The target is a KTSC domain-containing protein from Nakamurella panacisegetis, possibly a single domain of it: MLPAMQRHRVVSTTVASVGYDDRTAVLQIEFVQGQVYEYFMVPASVFHGLMKAASPGRFFGEFIRDKFRFRAL

The starting binder is an antibody Fv: VH: EVQLQQSGPGLVKPSQTLSLTCAISGDSISADLTTWNWIRQSPSRGLEWLGRTFYLGVWFNDYAVSVKSRITINPDTSKNQFSLQLNSVTPEDTAVYYCARIHFQTTGPNPWKVTMVWGQGTMVTVSS VL: QAVVTQPASVSGSPGQSITISCTGTSSDIGDYDYISWYQQHPGKAPKLIIYEVSERPSGISYRFSGSKSGNTASLTISGLQAEDEANYYCSSKGKERSFGGGTKVTVL

Structure prediction before any mutation:
């Protein structure tokens, strides 16, 4: 049984925390409003870009939003 | 200094494929946090974003819904250029076509910045 | 499909301030700050003058400012000059990037 994905808090007015599982290529994003979305087939380079971004919210809107299949958790 | 030079025919017959190329100097098509876009402008529909290609560990494409079934944007890393192919054109595809570089500078202490460079534009007329 | 709406034209006298509105939905404007403004003179490519609601690219005059309230973004041009006569487009990135229909600014 795989453990639940760990999310790490980030400094952003839009994004509260981010988690990524290299084995499944699944990216989890918790937004400050409380919603958590799970994005599928996300390359690790996208996750690393999000974590390096000076503005995670702007990175999300430009490179992630509506680009990957996702579900609400 | 980044410059974009467009090339391609200005006249295309209905039902054929519109093909344009944008050559990049002063930057790499694989540059981080940089997107390579096609935008067109016509009197009847104004400015329309058509799509983009970019490299973020792998190559990505984003296409506007209105043209998604007909459009292909391809990077060519060996020539440092990217292309637009729009299939099955009609007179409604008559427009000035621009390529554009959009760069998103991110640094830890610095604010997020956006810069943009446009190609010179190519008037494409779709007519018999 | 989400569409942002601009007035067709706005006019002002030299030295005055004018404001151009750009109205959309919460998914286009209200919930996100991916609003840009472009200036286009005849025969030229558009030029980015405001991004992310209110940020100016390097080299853009401080006479151009942007703001947002609810589902309406605004571009303000203060100290209107003859060279400001042009078409102005707002752009938003909802599911995809879209442009308003443009506003012709006339300097009287």
């Amino acid at each position: 049984m795989l453990p639940a994905m760990q999310r790490h808090r980030v400094v952003s007015t839009t994004v509260a925390s981010v988690g990524y599982d290299d084995r499944t290529a699944v990216l989890q994003i918790e937004f400050v409003q409380g919603q958590v979305y799970e994005y599928f087939m996300v390359p690790a380079s996208v996750f690393h870009g999000l974590m390096k971004a000076a503005s995670p919210g702007r990175f999300f809107g430009e490179f992630i939003r509506d680009k990957f299949r996702f579900r609400a958790l | 200094e980044v410059q974009l030079q467009q090339s391609g025919p200005g006249l295309v017959k209905p039902s054929q494929t519109l093909s344009l190329t944008c050559a990049i100097s002063g930057d790499s098509i694989s540059a981080d946090l940089t997107t390579w876009n096609w935008i067109r402008q016509s009197p009847s529909r104004g400015l329309e974003w058509l799509g983009r290609t970019f490299y973020l560990g792998v190559w990505f494409n984003d296409y506007a819904v209105s043209v998604k079934s007909r459009i292909t944007i391809n990077p060519d890393t060996s020539k440092n250029q990217f292309s637009l192919q729009l299939n099955s054109v009609t007179p409604e595809d008559t427009a000035v076509y621009y390529c554009a570089r959009i760069h998103f500078q991110t640094t830890g202490p610095n604010p997020w910045k956006v810069t943009m460079v446009w190609g010179q534009g190519t008037m494409v007329t779709v007519s018999s | 499909q989400a569409v942002v709406t601009q007035p067709a034209s706005v006019s002002g006298s030299p030295g005055q301030s004018i404001t151009i509105s750009c109205t959309g939905t919460s998914s286009d404007i209200g919930d996100y700050d991916y609003i840009s403004w472009y200036q286009q003179h005849p025969g030229k490519a558009p030029k980015l003058i405001i991004y992310e609601v209110s940020e100016r690219p390097s080299g853009i005059s401080y006479r151009f400012s942007g703001s947002k309230s609810g589902n309406t973004a605004s571009l303000t041009i203060s100290g209107l000059q003859a060279e400001d006569e042009a078409n102005y487009y707002c752009s938003s990135k909802g599911k995809e990037r879209s442009f308003g229909g443009g506003t012709k600014v006339t300097v009287l």

The site centres on a helical stretch bearing Arg58, Phe59, Glu62 and Phe63. Loops flank it, with Ala53, Ala54 and Ser55 before and the charged Arg65, Asp66 and Lys67 after, while Pro43, Ser45 and Val46 form another edge. Binder residues are marked heavy or light, and all others are the target's. Numbering is sequential along each chain, not by an antibody scheme. All structures and outcomes here are computed predictions, not laboratory measurements.

Problem, round 1. Heavy Leu33 in CDR-H1 rests against Phe59 and Phe63. In CDR-H2, heavy Gly57 grazes Ser45 and heavy Phe60 contacts Pro43, Val46 and Phe68. What does heavy p.Leu33His/p.Gly57Tyr/p.Phe60Leu do?

Solution. Predicted binding is reduced, and the starting design stays. The variant has no reliable pose. A more polar histidine may suit the aromatic patch poorly, but no change can be blamed individually.

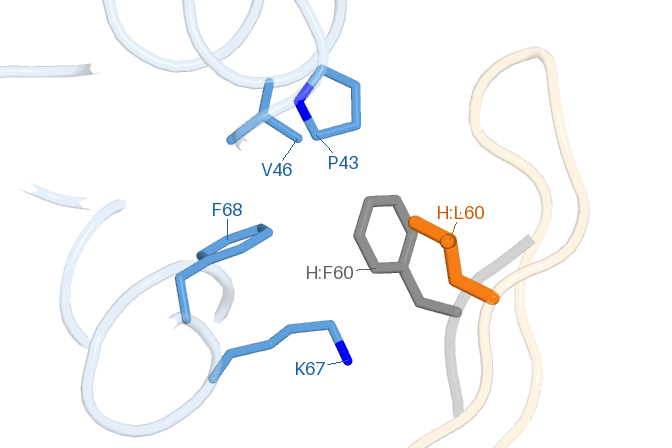
Heavy p.Phe60Leu laid onto the earlier pose, with the old side chain gray, the new one orange, and target Pro43, Val46, Lys67 and Phe68 blue. In every panel, a dashed line is a polar contact in that particular model; the text follows the consensus of the predictions, so the two can differ.

Problem, round 2. In CDR-H3, heavy Phe104 lies against Glu62 and Phe63, and heavy Trp112 against Ser55, Arg58 and Phe59. Heavy Gly57 skims Ser45. How does heavy p.Gly57Gln/p.Phe104Tyr/p.Trp112Asp fare?

Solution. The predicted effect is negative, and the placement is uncertain. Trading a broad ring for a small acid plausibly costs packing, though the other changes may contribute.

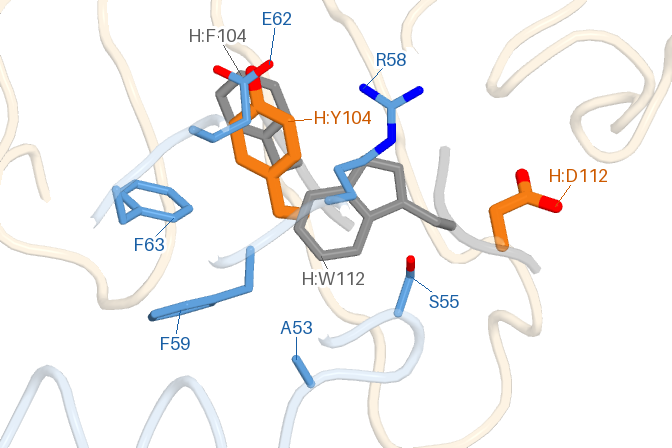
Heavy p.Phe104Tyr/p.Trp112Asp near Arg58, Phe59, Glu62 and Phe63.

Problem, round 3. Heavy Leu33 contacts Phe59 and Phe63, while heavy Gly57 and heavy Gly108 (CDR-H3) only brush Ser45 and Ala54, respectively. What follows from heavy p.Leu33Gln/p.Gly57Val/p.Gly108Lys?

Solution. The set is expected to reduce affinity, with no dependable pose. Lost hydrophobic contact or lost glycine flexibility could be responsible. Every round so far replaces heavy Gly57, but never alone.

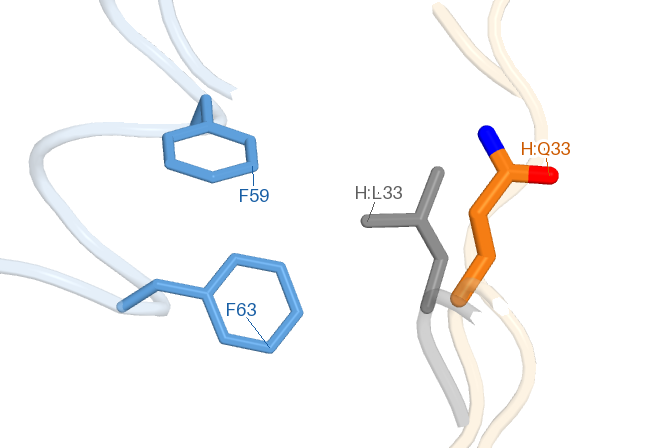
Heavy p.Leu33Gln laid onto the earlier pose beside Phe59 and Phe63.

Problem, round 4. Heavy Phe60 sits against Pro43, Val46 and Phe68. What happens with the larger ring of heavy p.Phe60Trp?

Solution. Predicted binding is reduced, and the complex cannot be placed with confidence. Tryptophan may be too bulky for this edge of the site.

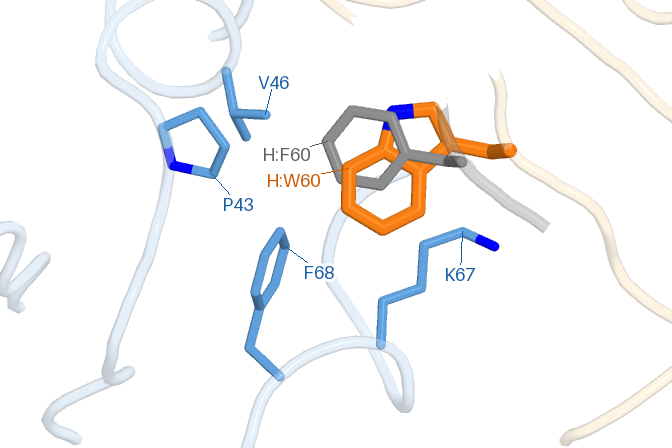
Heavy p.Phe60Trp with Pro43, Val46, Lys67 and Phe68.

Problem, round 5. Heavy Thr106 in CDR-H3 makes only glancing contact with Ala54. What is the effect of heavy p.Thr106Asp?

Solution. Predicted binding is greatly improved, and this becomes the running best. Heavy Asp106 nestles against Ala53 and Ala54 and hydrogen-bonds to the backbone of Ala54 and Ser55. Light Lys93 also gains a salt bridge with Asp66. A short carboxylate is a good acceptor for exposed backbone amides, and it probably anchors CDR-H3 to this loop.

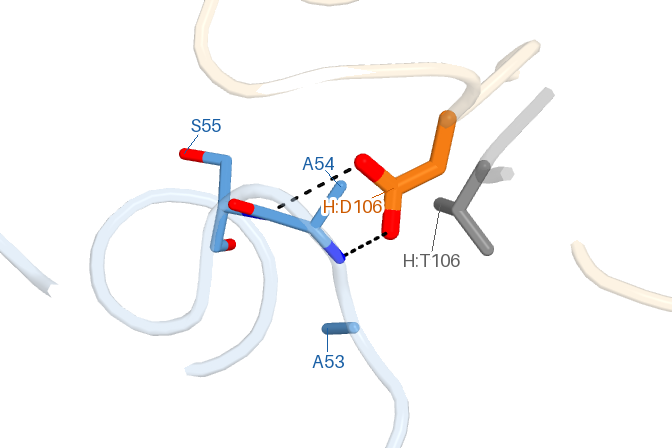
Heavy p.Thr106Asp beside Ala53, Ala54 and Ser55.

Problem, round 6. Heavy Phe104 contacts Glu62 and Phe63, heavy Asp106 holds the Ala54–Ser55 backbone, and heavy Pro111 has no lasting contact. What does heavy p.Phe104Arg/p.Asp106Gln/p.Pro111Arg bring?

Solution. The predicted effect is strongly negative. The binder adopts a different pose, in which heavy Arg104 hydrogen-bonds to the Lys67 backbone, heavy Gln106 grazes Asp66 and heavy Arg111 finds no partner. Removing the ring and the carboxylate together likely undoes the original fit.

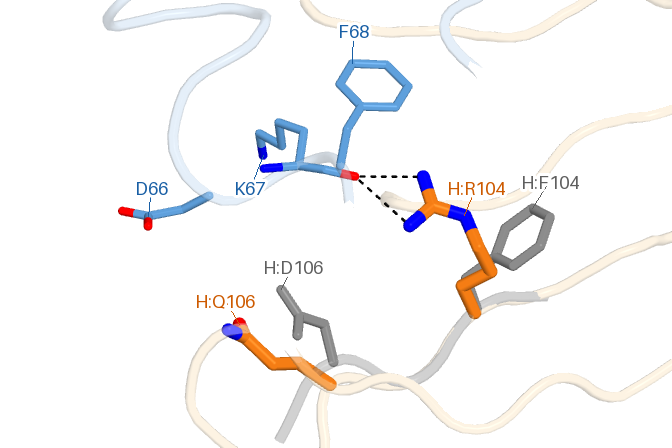
Heavy p.Phe104Arg/p.Asp106Gln near Asp66, Lys67 and Phe68, with the old binder laid onto the new pose.

Problem, round 7. In the running best, heavy Phe60 touches Pro43, Val46, Lys67 and Phe68. How does heavy p.Phe60Leu fare alone?

Solution. It is expected to enhance affinity and is carried forward. Heavy Leu60 keeps only the Lys67 contact, so added packing does not explain the gain. Given the tryptophan result, a smaller side chain may let the binder settle more easily. This change also appears in round 1, but with other changes and without heavy Asp106.

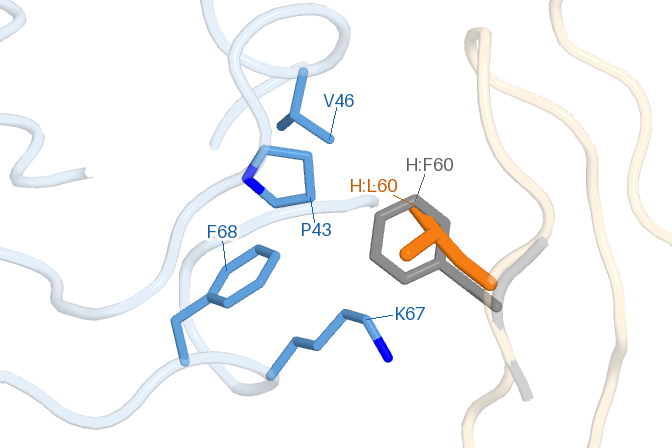
Heavy p.Phe60Leu with Pro43, Val46, Lys67 and Phe68.

Problem, round 8. Light Gly94 in CDR-L3 hydrogen-bonds through its backbone to Arg65. What comes of light p.Gly94Ser?

Solution. Predicted binding is essentially unchanged, so the running best stands. Light Ser94 merely brushes Asp66. The Arg65 bond goes, as do the contacts of light Tyr34 with Gly61 and light Glu52 with Arg58, and the salt bridge from light Lys93 to Asp66. The contacts do not explain why this costs so little.

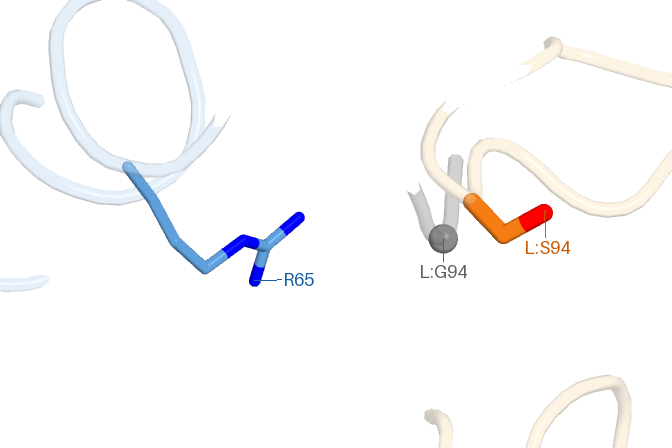
Light p.Gly94Ser beside Arg65.

Problem, round 9. Light Lys93 in CDR-L3 hydrogen-bonds to the Gly61 backbone and pairs with Asp66. Its own backbone bonds to Arg65, whose like charge is close by. What does the charge reversal light p.Lys93Glu do?

Solution. Predicted binding is sharply reduced. Light Glu93 loses those bonds and only skims Arg65. Elsewhere, heavy Trp112 gains contact with Ser55, and heavy Arg52 nears the like charge of Lys67. The acidic Glu62 and Asp66 probably matter more here than Arg65, making a negative side chain unwelcome.

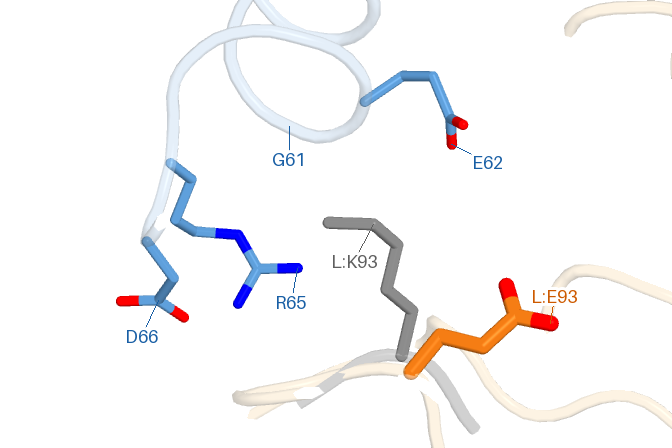
Light p.Lys93Glu among Gly61, Glu62, Arg65 and Asp66.

Problem, round 10. Heavy Leu33 meets Phe59 and Phe63, heavy Phe54 in CDR-H2 meets Phe63, and light Tyr32 in CDR-L1 leans on Arg65. What results from heavy p.Leu33Ile/p.Phe54Tyr with light p.Tyr32Val?

Solution. The predicted effect is about neutral, and the changes are not kept. Heavy Ile33 and heavy Tyr54 both contact Phe63, now joined by heavy Thr35, while light Val32 loses touch with the target. Similar side chains seem to keep Phe63 covered, and the ring against Arg65 may be dispensable.

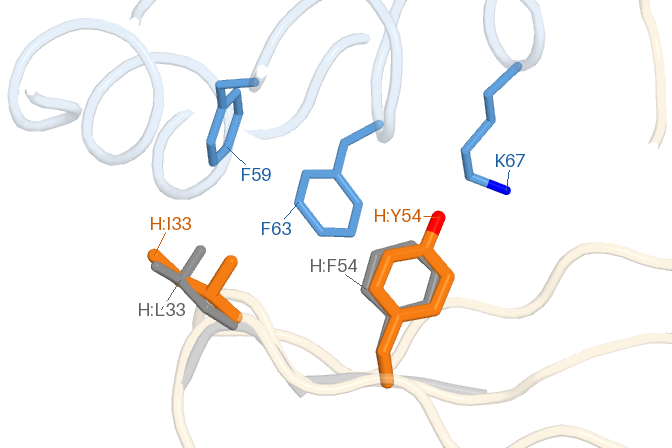
Heavy p.Leu33Ile/p.Phe54Tyr near Phe59, Phe63 and Lys67.

Problem, round 11. Heavy Trp112 spans Arg58, Phe59, Glu62 and Phe63. Light Tyr34 in CDR-L1 contacts Gly61 and Arg65, and light Lys93 bonds to Gly61, Arg65 and Asp66. What about heavy p.Trp112Tyr with light p.Tyr34Lys/p.Lys93Arg?

Solution. Predicted binding holds roughly level, leaving the running best in place. Heavy Tyr112 lies against Arg58 and hydrogen-bonds to the Phe59 backbone. Light Lys34 only grazes Gly61 and Arg65, while light Arg93 forms a salt bridge with Glu62. Retaining a ring at heavy 112 and a positive charge at light 93 may preserve the essentials.

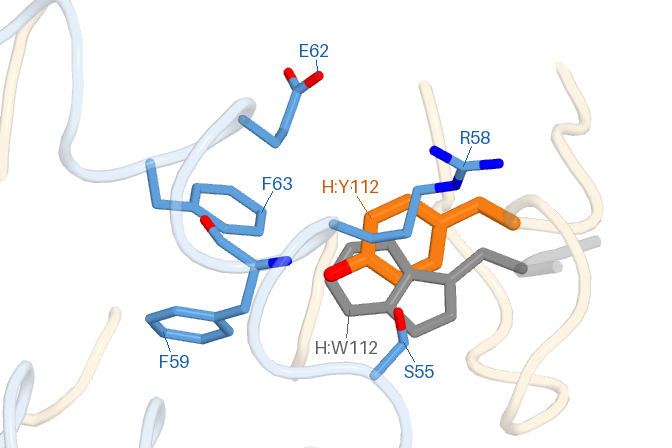
Heavy p.Trp112Tyr with Arg58, Phe59, Glu62 and Phe63.

Problem, round 12. With heavy Trp112 covering Arg58, Phe59, Glu62 and Phe63, what does heavy p.Trp112Asn do?

Solution. It is expected to reduce affinity greatly. Heavy Asn112 touches and hydrogen-bonds to Arg58, and heavy Asp106 picks up Ala53, but the rest of the tryptophan's footprint is lost. Polar bonds apparently cannot replace an aromatic face on this helix.

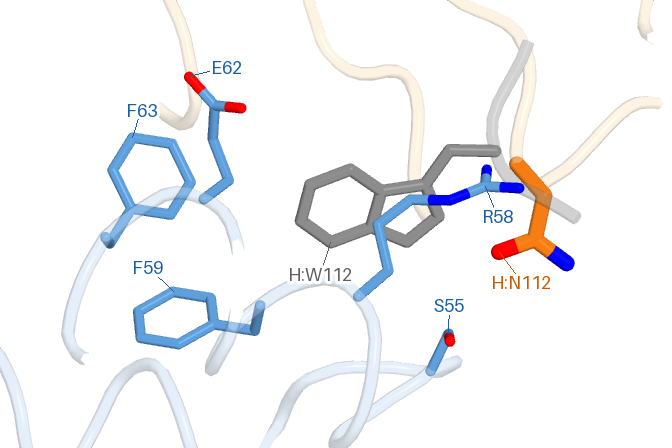
Heavy p.Trp112Asn with Arg58, Phe59, Glu62 and Phe63.

Problem, round 13. Heavy Leu33 rests on the rings of Phe59 and Phe63. How does heavy p.Leu33Arg turn out?

Solution. Predicted binding falls steeply, and no trustworthy pose emerges. Burying a long, charged side chain here is probably costly. That fits the earlier sets, where isoleucine is tolerated and histidine and glutamine accompany predicted losses.

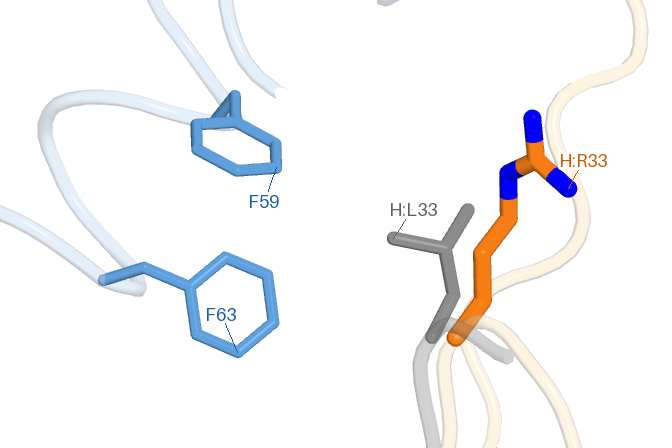
Heavy p.Leu33Arg laid onto the earlier pose beside Phe59 and Phe63.

Problem, round 14. Heavy Gln105 and heavy Asn110 in CDR-H3, and light Glu55 in CDR-L2, have no steady hold on the target. What is the effect of heavy p.Gln105Glu/p.Asn110Val with light p.Glu55Lys?

Solution. Predicted binding is improved, and all three enter the running best. Heavy Glu105 and heavy Val110 still lack target contacts, and light Lys55 sits near the like charge of Arg58, hardly an obvious benefit. However, heavy Asp106 adds packing and another hydrogen bond with Ser55, and heavy Thr35 reaches Phe63. The gain may come indirectly from loop positioning, and no single change can be credited.

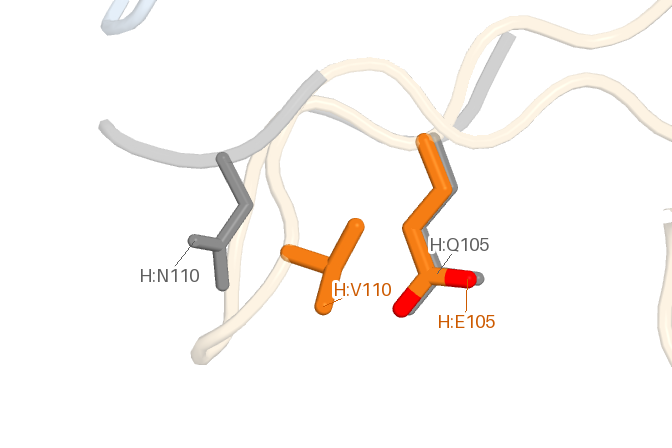
Heavy p.Gln105Glu/p.Asn110Val, with no target residue close enough to be drawn.

Problem, round 15. Heavy Asp106 bonds to Ala54 and Ser55, heavy Trp112 covers Arg58, Phe59, Glu62 and Phe63, and light Tyr32 contacts Arg65. What follows from heavy p.Asp106Ser/p.Trp112Tyr with light p.Tyr32His?

Solution. The predicted effect is strongly negative, and the pose is unresolved. Earlier sets tolerate heavy Tyr112 and the loss of light Tyr32, so suspicion falls on the missing carboxylate, though this round does not isolate it.

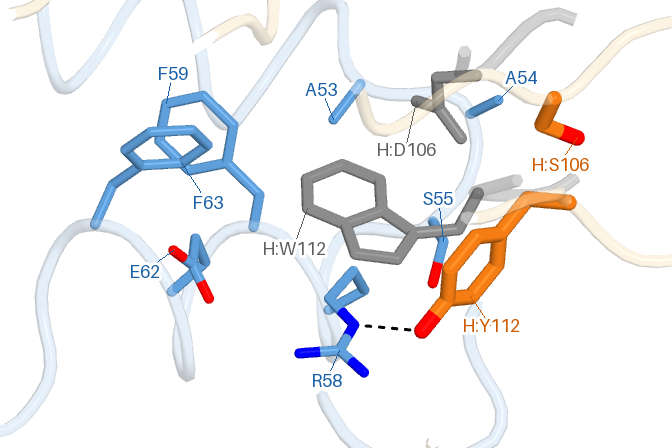
Heavy p.Asp106Ser/p.Trp112Tyr near Ala54, Ser55, Arg58, Phe59 and Phe63.

Problem, round 16. Heavy Leu60 touches Lys67, while heavy Gly108 and heavy Val110 make no consistent contact. What does heavy p.Leu60Phe/p.Gly108Pro/p.Val110Gly do?

Solution. Predicted binding is much reduced. Heavy Phe60 regains Pro43, Val46 and Phe68, heavy Pro108 meets Ala54, and heavy Gly110 touches nothing steadily. Meanwhile heavy Asp106 loses its hydrogen bonds to Ser55, and heavy Thr35 leaves Phe63. The added packing may come at the expense of the CDR-H3 anchor, through the returning ring, a reshaped loop or both.

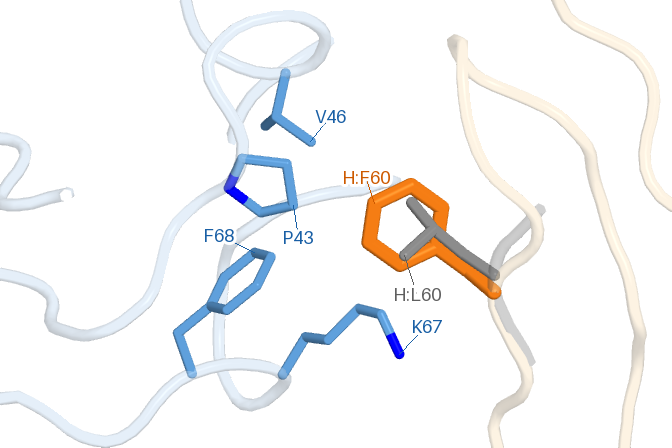
Heavy p.Leu60Phe with Pro43, Val46, Lys67 and Phe68.

Problem, round 17. Heavy Thr35 in CDR-H1 contacts Phe63, heavy Asp106 bonds to Ala54 and Ser55, and light Lys55 lies near Arg58. How does heavy p.Thr35Val/p.Asp106Glu with light p.Lys55Arg fare?

Solution. These changes are expected to reduce affinity substantially. Heavy Val35 and light Arg55 behave like their predecessors. Heavy Glu106 rests on Ala53 and Ala54 and keeps the Ala54 backbone bond, but loses Ser55. Heavy Trp112 also parts from Glu62, and light Lys93 from Asp66. Glutamate's extra length may spoil the geometry despite its matching charge, though it is not tested alone.

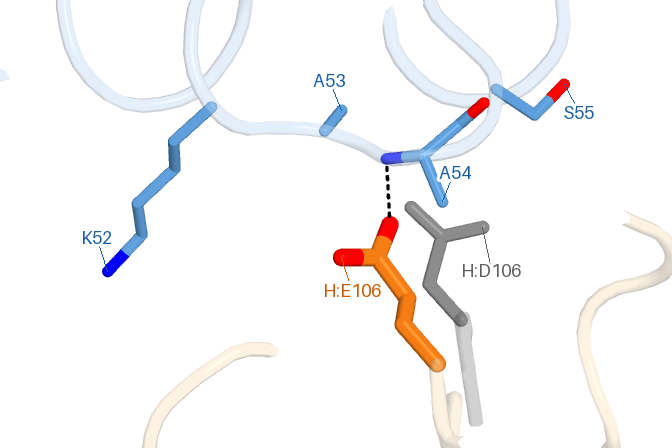
Heavy p.Asp106Glu beside Lys52, Ala53, Ala54 and Ser55.

Problem, round 18. Heavy Arg52 in CDR-H2 forms a salt bridge with Glu62 and hydrogen-bonds to its backbone. What happens with heavy p.Arg52Ala?

Solution. The predicted effect is large and negative, and the binder has no convincing placement. Alanine supplies neither the charge nor the reach, suggesting that this grip on Glu62 helps hold the pose.

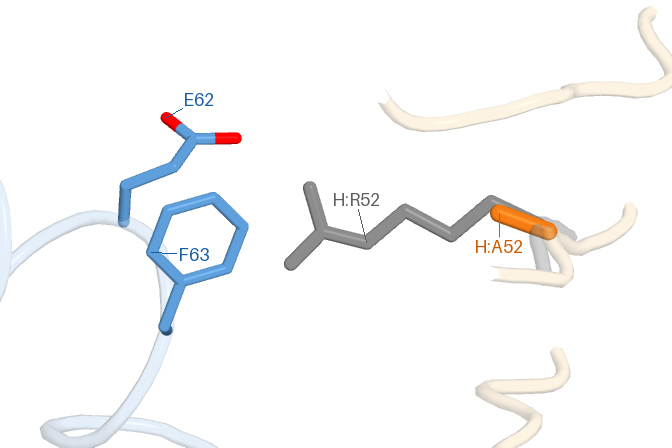
Heavy p.Arg52Ala laid onto the earlier pose beside Glu62 and Phe63.

The best design overall comes from round 14 and carries heavy p.Phe60Leu/p.Gln105Glu/p.Thr106Asp/p.Asn110Val and light p.Glu55Lys. Its interface is confidently modelled, and its predicted binding is greatly improved over the start.

Its sequence is: VH: EVQLQQSGPGLVKPSQTLSLTCAISGDSISADLTTWNWIRQSPSRGLEWLGRTFYLGVWLNDYAVSVKSRITINPDTSKNQFSLQLNSVTPEDTAVYYCARIHFEDTGPVPWKVTMVWGQGTMVTVSS VL: QAVVTQPASVSGSPGQSITISCTGTSSDIGDYDYISWYQQHPGKAPKLIIYEVSKRPSGISYRFSGSKSGNTASLTISGLQAEDEANYYCSSKGKERSFGGGTKVTVL

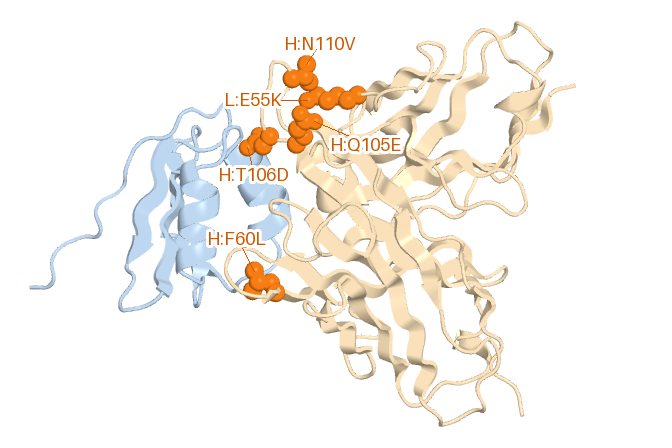
The whole final complex, with the target pale blue, the binder pale orange and the side chains that differ from the start as orange spheres.

For this target, the predictions favor hydrophobic cover over Phe59 and Phe63: leucine or perhaps isoleucine at heavy 33, an aromatic ring at heavy 112, and rings retained at heavy 54 and heavy 104. Around that core they favor aspartate at heavy 106 for the Ala54–Ser55 backbone, arginine at heavy 52 for Glu62, and a positive side chain at light 93 near Glu62 and Asp66. At heavy 60, leucine is preferred to a larger ring, while light 32, light 34 and light 94 appear more forgiving.

The predictions argue against charge at heavy 33, a small polar residue at heavy 112, an acid at light 93 and stripping heavy 52 of its arginine. Every set that replaces heavy Asp106 also has reduced predicted binding, so that aspartate and the loop shape presenting it are best preserved.